# Substitutions in a nanobody against a DsrE family protein

The surface this nanobody covers is built from two helical stretches and a loop on its target, a DsrE family protein from Candidatus Nanohaloarchaea. The helices present a nonpolar patch around a phenylalanine, with serines along one side and glutamates along the other.

Target sequence: MSNIIFYFRQVIYPMKTVFHLSTDSSDKVSEMLGNIKNLWDDDGVDMESTAAVLNADAVKIAEKESEASEFLEPMIEAGLDLKICSNSLSGIEADRDEMIEGIEVVSSGVGELNRLQEDGYNYIRI

Starting nanobody: QVQLVESGGGLVQPGRSLRLSCAASGYTISGYVVAWYRQAPGKQRELVASIMGGGFSDYADSVKGRFTISRDNGKNTVYLQMNSLKPEDTAVYYCNVRSKNYWGQGTQVTVSS

Backbone model:
């Protein structure tokens, strides 16, 4: 009789993921970047969209002079939607032109996290 | 007086492995990006691999899957594990602390039958 294709791995789950980081700690930044790479390398996952929302001190990692900039820029080129909180940017007194290219400034980090989750993003706090 | 001392180079046959070390003294490197560069005769120095203070790393396309950069902050040392070596990997290998622009003297790696 007919064989069921039940044994084929045919289910790929399109996912939207948002990572949330509030510190510029090198360990935590490395953890976030490693988790993004691991997620992108997971053959069992179809990543539709990957975002990261930075607030508080974490916005500093998006400065051109940050040690993290050389790791973030290739990820942005590869499709990471990097978003920084406007209120946090004002708090560190940094200008937009001191930030790496390809970032999005959002009115508030927590507001953006809420909007993304309403749009079906899975939330991962670092 | 900051010193970066590379070691572990040598002459090996294609397909073999070497592990390079970059030991720092006079300066704690644990919070800084450290990179390995290489320079073959008559060529420009090229980036091979880099590692953040927190351990995230990146690689040149030519070495991905064959080379692994790692760090042991307790020993103030960064390593480059080089597997499946090819003649094209022949070069002097240098370590560098990016933000301070500190360089070692280099260690020669020669891959030859």
């Amino acid at each position: 009789m007919s064989n069921i294709i039940f044994y084929f791995r045919q289910v790929i789950y399109p996912m939207k993921t948002v990572f949330h980081l509030s510190t510029d700690s090198s360990d935590k930044v490395s953890e976030m970047l490693g988790n993004i790479k691991n997620l992108w390398d997971d053959d069992g996952v179809d990543m539709e969209s990957t975002a990261a929302v930075l607030n508080a001190d974490a916005v500093k990692i998006a400065e051109k002079e940050s040690e993290a900039s050389e790791f973030l820029e290739p990820m942005i080129e590869a499709g990471l939607d990097l978003k920084i909180c406007s209120n946090s940017l004002s708090g560190i007194e940094a200008d937009r032109d001191e930030m790496i290219e390809g970032i999005e400034v959002v009115s508030s980090g927590v507001g953006e996290l809420n909007r993304l989750q309403e749009d079906g993003y899975n939330y991962i706090r670092i | 007086q900051v010193q970066l001392v590379e070691s572990g180079g040598g002459l090996v046959q294609p397909g073999r492995s070497l592990r390079l070390s970059c030991a720092a003294s006079g300066y704690t490197i644990s919070g800084y990006v450290v990179a390995w560069y290489r320079q073959a005769p008559g060529k420009q120095r090229e980036l091979v691999a880099s590692i953040m203070g927190g351990g995230f790393s990146d690689y040149a396309d030519s070495v991905k899957g064959r080379f692994t950069i790692s760090r042991d902050n307790g020993k103030n040392t960064v390593y480059l594990q080089m597997n499946s070596l090819k003649p094209e990997d022949t070069a002097v290998y240098y370590c560098n602390v990016r933000s301070k622009n500190y360089w070692g003297q280099g260690t020669q790696v020669t891959v030859s039958s």

Every structure here is predicted, and every verdict on binding is computed from the modelled interface rather than measured. Numbering runs sequentially along each chain, not by an antibody scheme.

At the start, the binder's CDR2 loop makes most of the contacts. Its M52 lies against target V29, E67, A68 and F71, while its F56 spans target S30, L33, G34, K37, F71 and M75. The backbone of binder G54, G55 and F56 forms hydrogen bonds to target S26 or S30. In CDR1, V33 touches target E67 and F71, and in CDR3, R98 forms a salt bridge with target E70. Each design is made from the running best and compared with it.

## D58L

Replacing the CDR2 aspartate D58 with leucine is predicted to boost binding. The aspartate rests against target F71 alone, whereas the leucine also reaches target E70 and P74 in this model. Nearby, binder S50 gains a hydrogen bond to target E70.

A carboxylate is a poor partner for a nonpolar ring, especially beside a glutamate. Leucine probably offers a better surface while removing repulsion between like charges. This design becomes the running best.

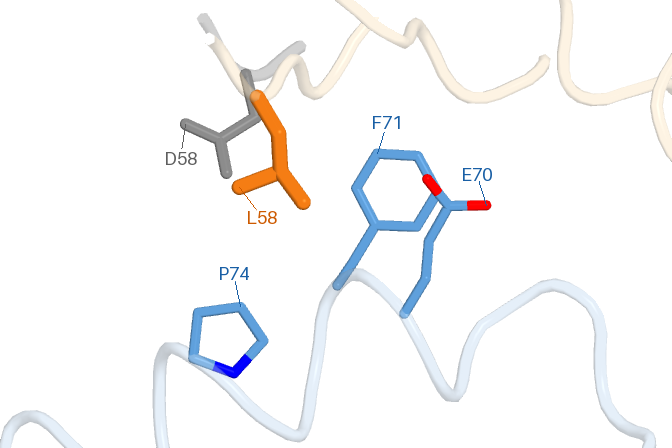
D58L beside target E70, F71 and P74, with the old side chain gray, the new one orange and target residues blue. These views use one predicted model apiece and draw its polar contacts as dashes; the description keeps to bonds found in a majority of the models.

## R98Y

R98Y, in CDR3, is expected to hurt greatly. Arginine pairs with target E70, and with tyrosine in its place the nanobody cannot be positioned reliably on the target. There are no new contacts to interpret, but losing a positive charge beside an acidic surface is a plausible cause. The binder keeps R98.

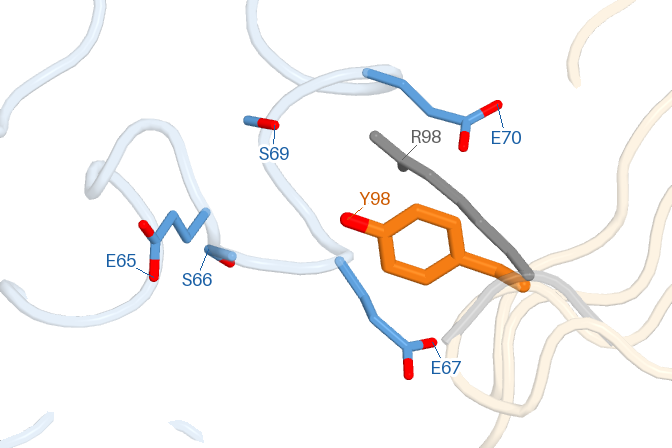
R98Y laid onto the earlier design's pose, near target E65, S66, E67, S69 and E70.

## S50K and G53Q

Together, these CDR2 substitutions are predicted to diminish binding sharply. Binder K50 trades the serine's hydrogen bond with target E70 for a salt bridge and a bond to that residue's backbone, and still touches target F71. Binder G53 only grazes target S26 and D27, while Q53 bonds to target E67.

The new contacts look attractive and do not explain the loss. Longer side chains may be hard to accommodate, or the loop may need glycine's flexibility. Neither substitution is kept.

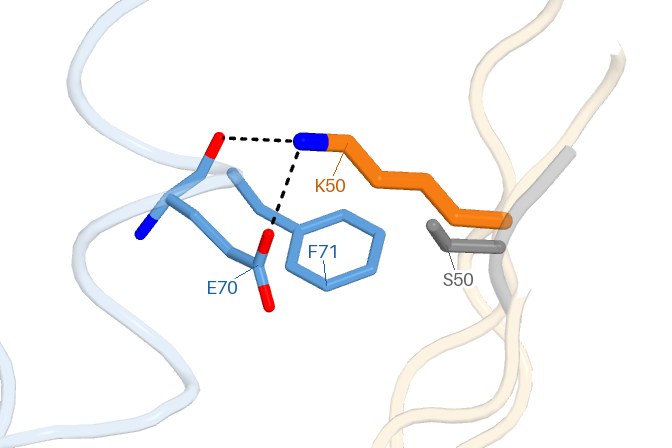
S50K with target E70 and F71.

## F56L and S99R

Pairing F56L in CDR2 with S99R in CDR3 is expected to hurt badly. Beforehand, the phenylalanine bridges both target helices and the serine forms a hydrogen bond with target E67. Afterward, no dependable model of the complex emerges.

Leucine may be too small to cover the same patch, or arginine too large for the serine's place. This design cannot separate the two effects, and both substitutions are dropped.

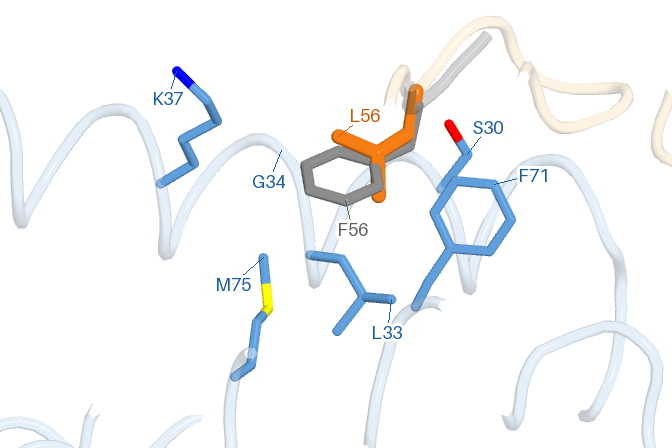
F56L among target S30, L33, G34, K37, F71 and M75.

## G31D and Y32K

The CDR1 pair G31D and Y32K is predicted to boost binding. Binder position 31 brushes target S26 as glycine, and both S26 and E67 as aspartate. Binder position 32 makes only marginal contact with target E67 in either form.

Such light contacts say little about the gain. Lysine may benefit from the nearby glutamate, since charges attract without touching, but neither substitution can be credited alone. Both enter the running best, alongside D58L.

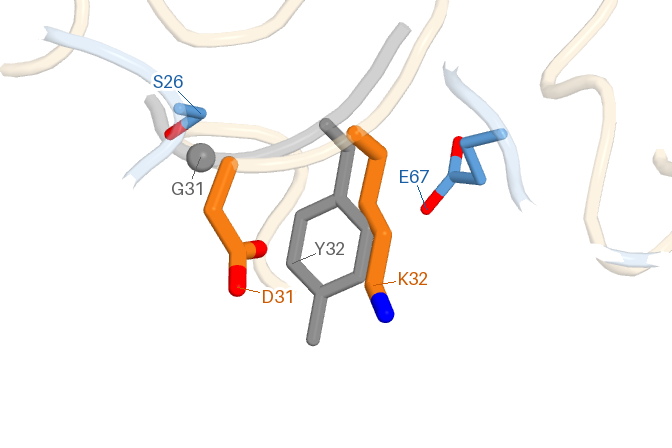
G31D and Y32K near target S26 and E67.

## D31A and V33N

Combining D31A and V33N in CDR1 is predicted to diminish binding greatly. Alanine gives up the aspartate's faint contacts with the target. Asparagine retains valine's backbone hydrogen bond to target E67 and its contacts with E67 and F71, and adds a bond to the E67 backbone.

The contacts offer no clear cause. Burying a polar amide beside an aromatic ring may cost more than the extra bond returns, or the aspartate may matter more than it appears to. The running best is unchanged.

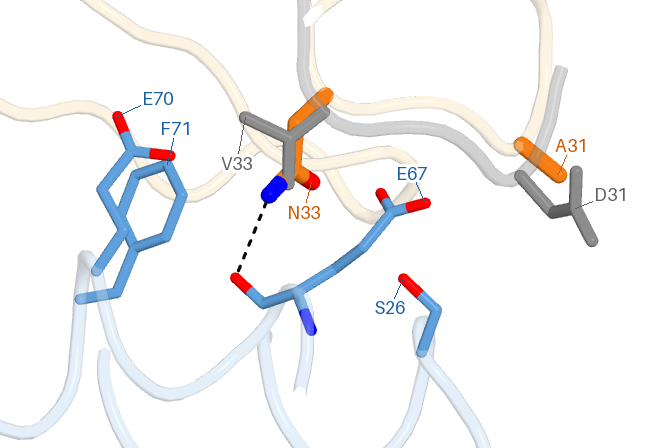
V33N and D31A with target S26, E67, E70 and F71.

## L58Y

Tyrosine in place of binder L58 is expected to hurt. In the current running best, leucine touches only target F71, and tyrosine extends this to target P74. The wider contact brings no predicted benefit, perhaps because a rigid ring with a polar hydroxyl fits here less comfortably than an aliphatic chain. Leucine stays.

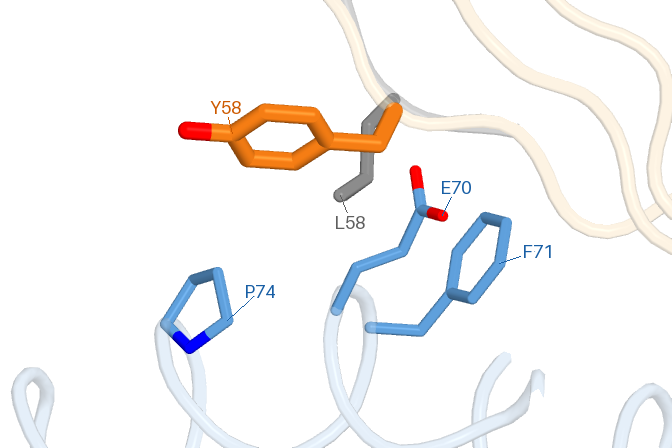
L58Y beside target E70, F71 and P74.

## L58M

L58M leaves predicted binding about the same. Methionine reaches target E70 and P74 as well as F71, while binder S50 loses its contact with that ring. The position seems to accept either of these medium-sized nonpolar side chains. With no clear gain, the running best retains leucine.

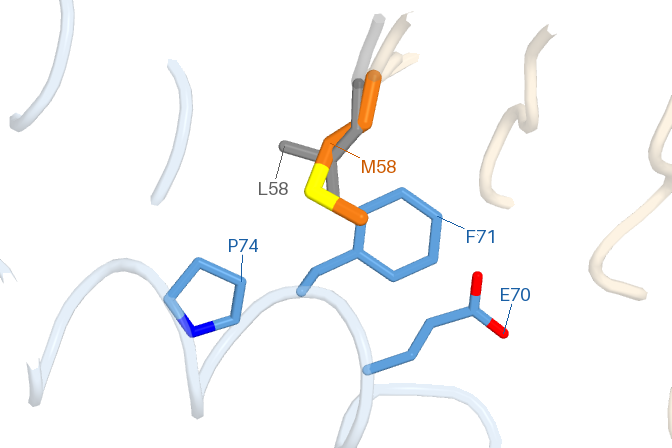
L58M beside target E70, F71 and P74.

## V33T and M52L

V33T in CDR1, together with M52L in CDR2, is expected to help. Threonine preserves valine's backbone hydrogen bond to target E67 and its contact with target F71, and adds bonds to both the side chain and backbone of E67. Leucine covers target V29, S30, A68 and F71, as methionine does in the running best, and also meets E67. Elsewhere, binder R98 gains hydrogen bonds to target S69 and to the backbone of target K64 and S66.

Threonine supplies a hydroxyl in nearly the shape of valine, and leucine is nonpolar but less flexible than methionine. Either or both may seat the nanobody more snugly against the target loop. Both are carried forward.

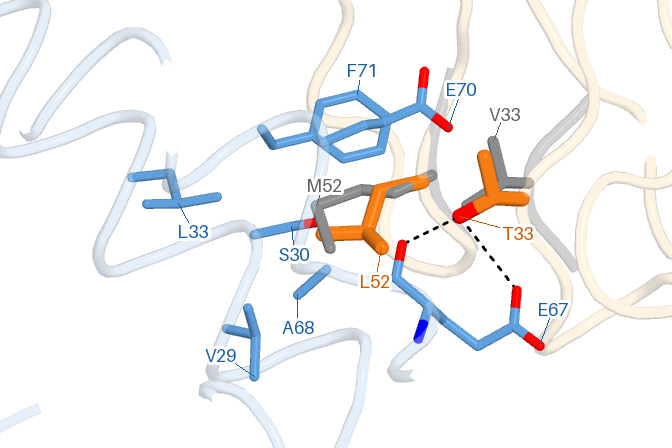
M52L and V33T with target V29, S30, L33, E67, A68, E70 and F71.

## T28D

Predicted binding is essentially unchanged by T28D. Neither threonine nor aspartate makes a consistent target contact from this CDR1 position, which probably lies too far away for the added charge to matter. The substitution is not kept.

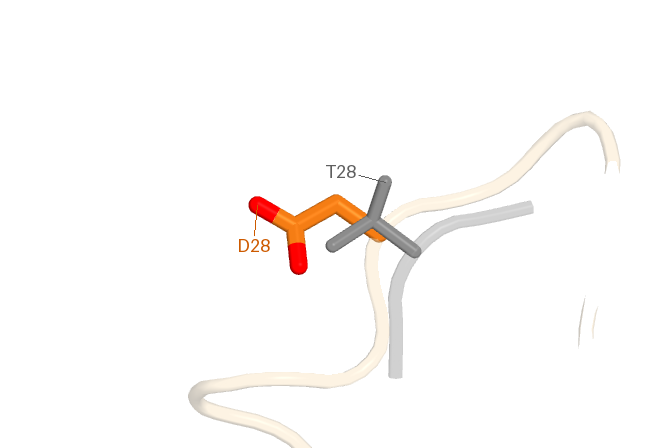
T28D, with no target residue close enough to be drawn.

## L52A and S99Y

L52A in CDR2 with S99Y in CDR3 is predicted to diminish binding severely. The leucine sits between the target helices, touching residues including V29 and F71, and the serine bonds to target E67. The variant has no trustworthy placement.

Alanine could leave a cavity in the middle of the interface, while tyrosine could crowd the target loop. Either might be responsible, and the running best stands.

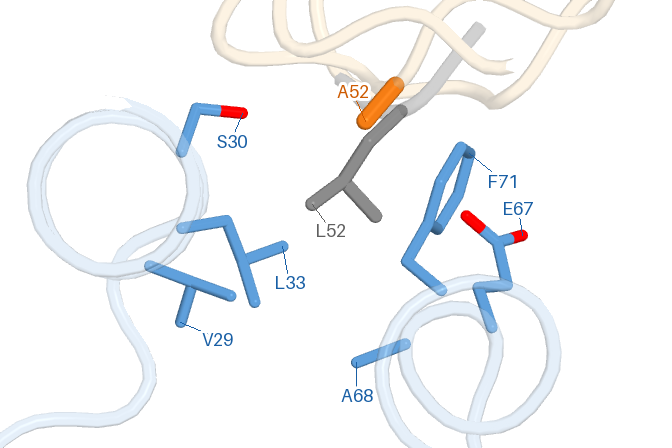
L52A among target V29, S30, L33, E67, A68 and F71.

## D31Y and K32R

These two CDR1 substitutions are expected to hurt greatly. Tyrosine, like aspartate, only skims target S26 and E67. Binder K32 now forms a salt bridge with target E67 in the running best, and arginine preserves it. With such similar contacts, the reason for the drop is unclear. Neither substitution is adopted.

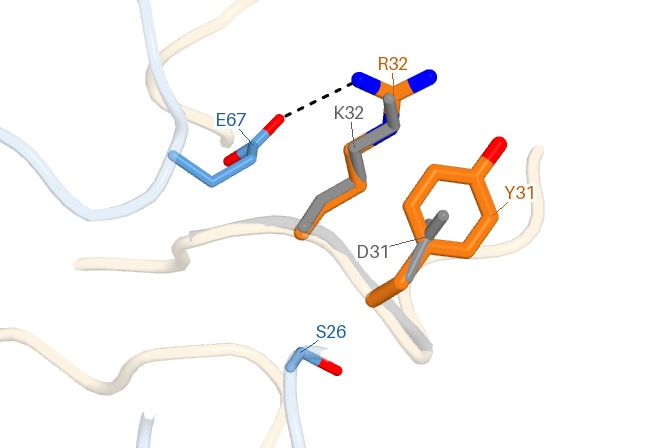
D31Y and K32R near target S26 and E67.

## D31Y

On its own, D31Y is also predicted to diminish binding sharply. The tyrosine here presses against target S26, which the aspartate only grazes, and binder L52 loses contact with target S30.

D31Y is therefore enough to cause a large predicted loss without K32R. The ring may nudge the binder out of position, or the aspartate may support CDR1 in a way that target contacts do not reveal. Binder D31 remains.

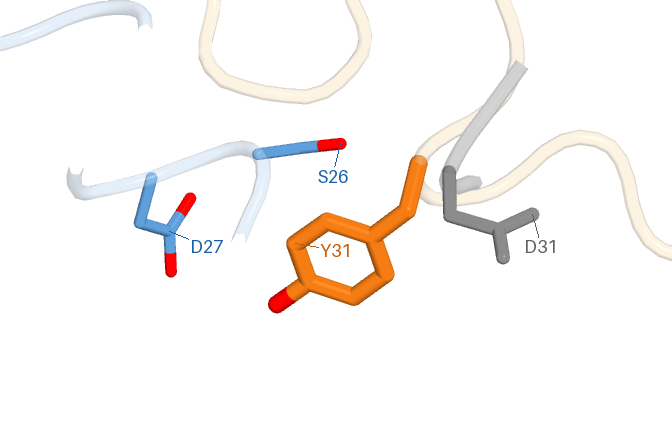
D31Y beside target S26 and D27.

## D31L and L52I

Introducing D31L and L52I together is expected to hurt badly. The aspartate lies at the rim near target S26, and the original leucine lies centrally against target V29, A68 and F71. After the change, the model is too uncertain to assign contacts.

Isoleucine branches closer to the backbone than leucine and may fit differently. However, every design that removes binder D31 fares poorly, so L52I cannot be singled out. Both are discarded.

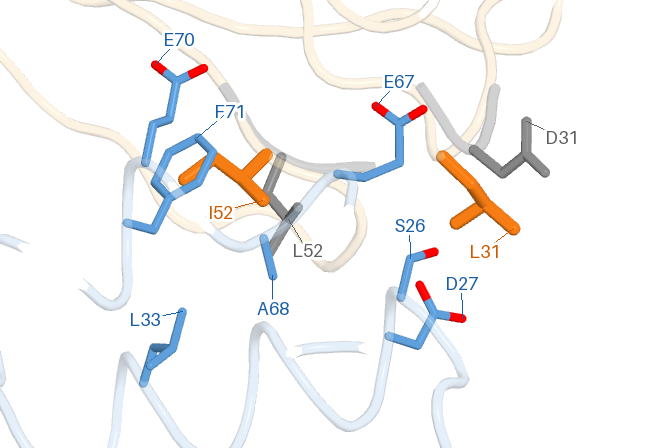
L52I and D31L laid onto the earlier design's pose, with target S26, D27, L33, E67, A68, E70 and F71.

## T33M

Methionine at binder position 33 is predicted to diminish binding greatly. It keeps the backbone hydrogen bond to target E67 and lies against target E67, E70 and F71, but threonine's other bonds to E67 disappear. The losses spread to the salt bridge from binder K32 to target E67, the hydrogen bond from binder S50 to target E70, and the contact of binder L52 with target V29.

The longer side chain probably pushes its neighbours away from their partners. Threonine is retained.

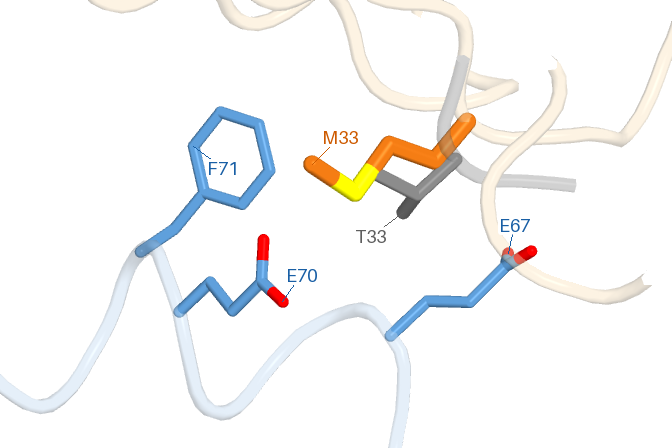
T33M with target E67, E70 and F71.

## L52Y

L52Y, in CDR2, is expected to hurt. Tyrosine still touches target V29, E67, A68 and F71, but exchanges target S30 for S26. Binder R98 also loses its hydrogen bond to the backbone of target K64. The larger, more polar side chain appears to fit only by disturbing the surrounding interface, so leucine stays.

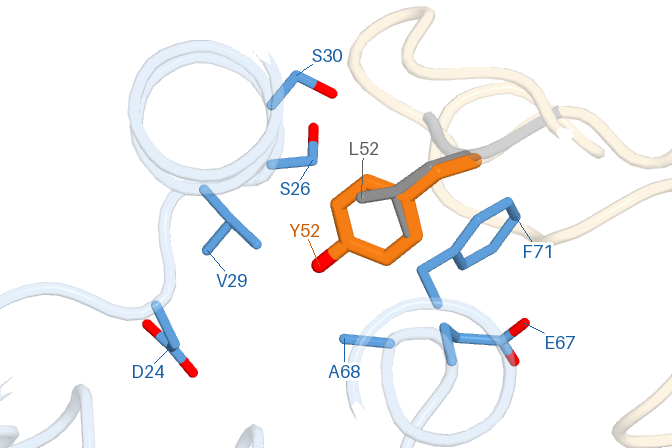
L52Y among target D24, S26, V29, S30, E67, A68 and F71.

## L52F and R98P

L52F in CDR2 with R98P in CDR3 is predicted to diminish binding severely. These replace the leucine between the target helices and the arginine that links to target K64, S66, S69 and E70. No reliable bound arrangement is found.

Proline cannot reproduce arginine's charge or hydrogen bonds, and it constrains the backbone. Phenylalanine may add crowding, as suspected for tyrosine at the same position. Their shares are unknown, and neither is kept.

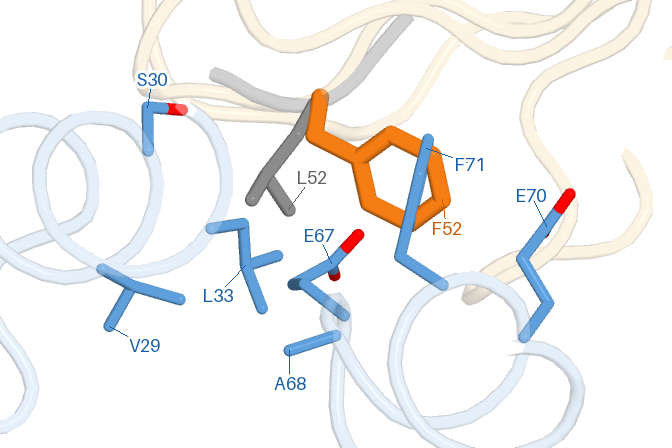
L52F laid onto the earlier design's pose, near target V29, S30, L33, E67, A68, E70 and F71.

## The resulting nanobody

The overall best design carries G31D, Y32K, V33T, M52L and D58L. Together they are predicted to boost binding greatly over the starting nanobody, and the interface is modelled with confidence.

Final sequence: QVQLVESGGGLVQPGRSLRLSCAASGYTISDKTVAWYRQAPGKQRELVASILGGGFSLYADSVKGRFTISRDNGKNTVYLQMNSLKPEDTAVYYCNVRSKNYWGQGTQVTVSS

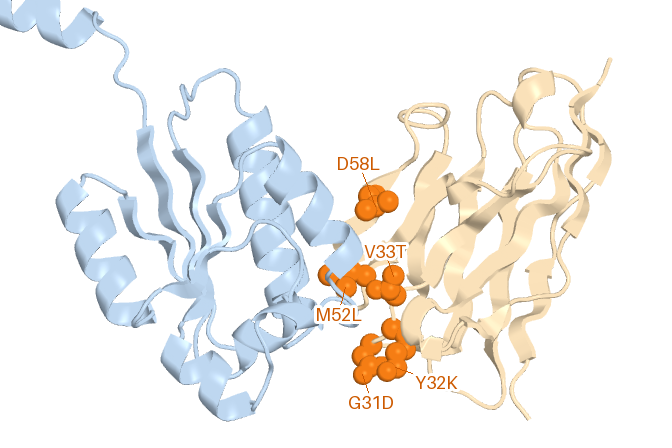
The whole final complex, with the target pale blue, the binder pale orange and side chains that differ from the start as orange spheres.

## What this target wants from a binder

The predictions favor nonpolar cover around target F71. Leucine suits binder position 52 better than tyrosine, and leucine or methionine suits position 58 better than aspartate or tyrosine. Binder F56 spans both helices, while the backbone of binder residues 54 to 56 bonds to target S30.

Along the acidic edge, they favor small hydroxyl side chains and well-placed positive charges. Binder K32, T33 and S99 engage target E67, and binder S50 and R98 engage target E70, with the arginine also holding the target loop. Aspartate is preferred at binder position 31 despite its light contact.

The predictions argue against replacing binder R98, lengthening the side chain at position 33, or putting tyrosine at 31, 52 or 58. Enlarging binder S50, G53 or S99 and shrinking F56 also look risky, although that evidence comes only from paired substitutions. On this surface, an added contact does not by itself mean stronger predicted binding, and the favored side chains are those that leave their neighbours' interactions intact.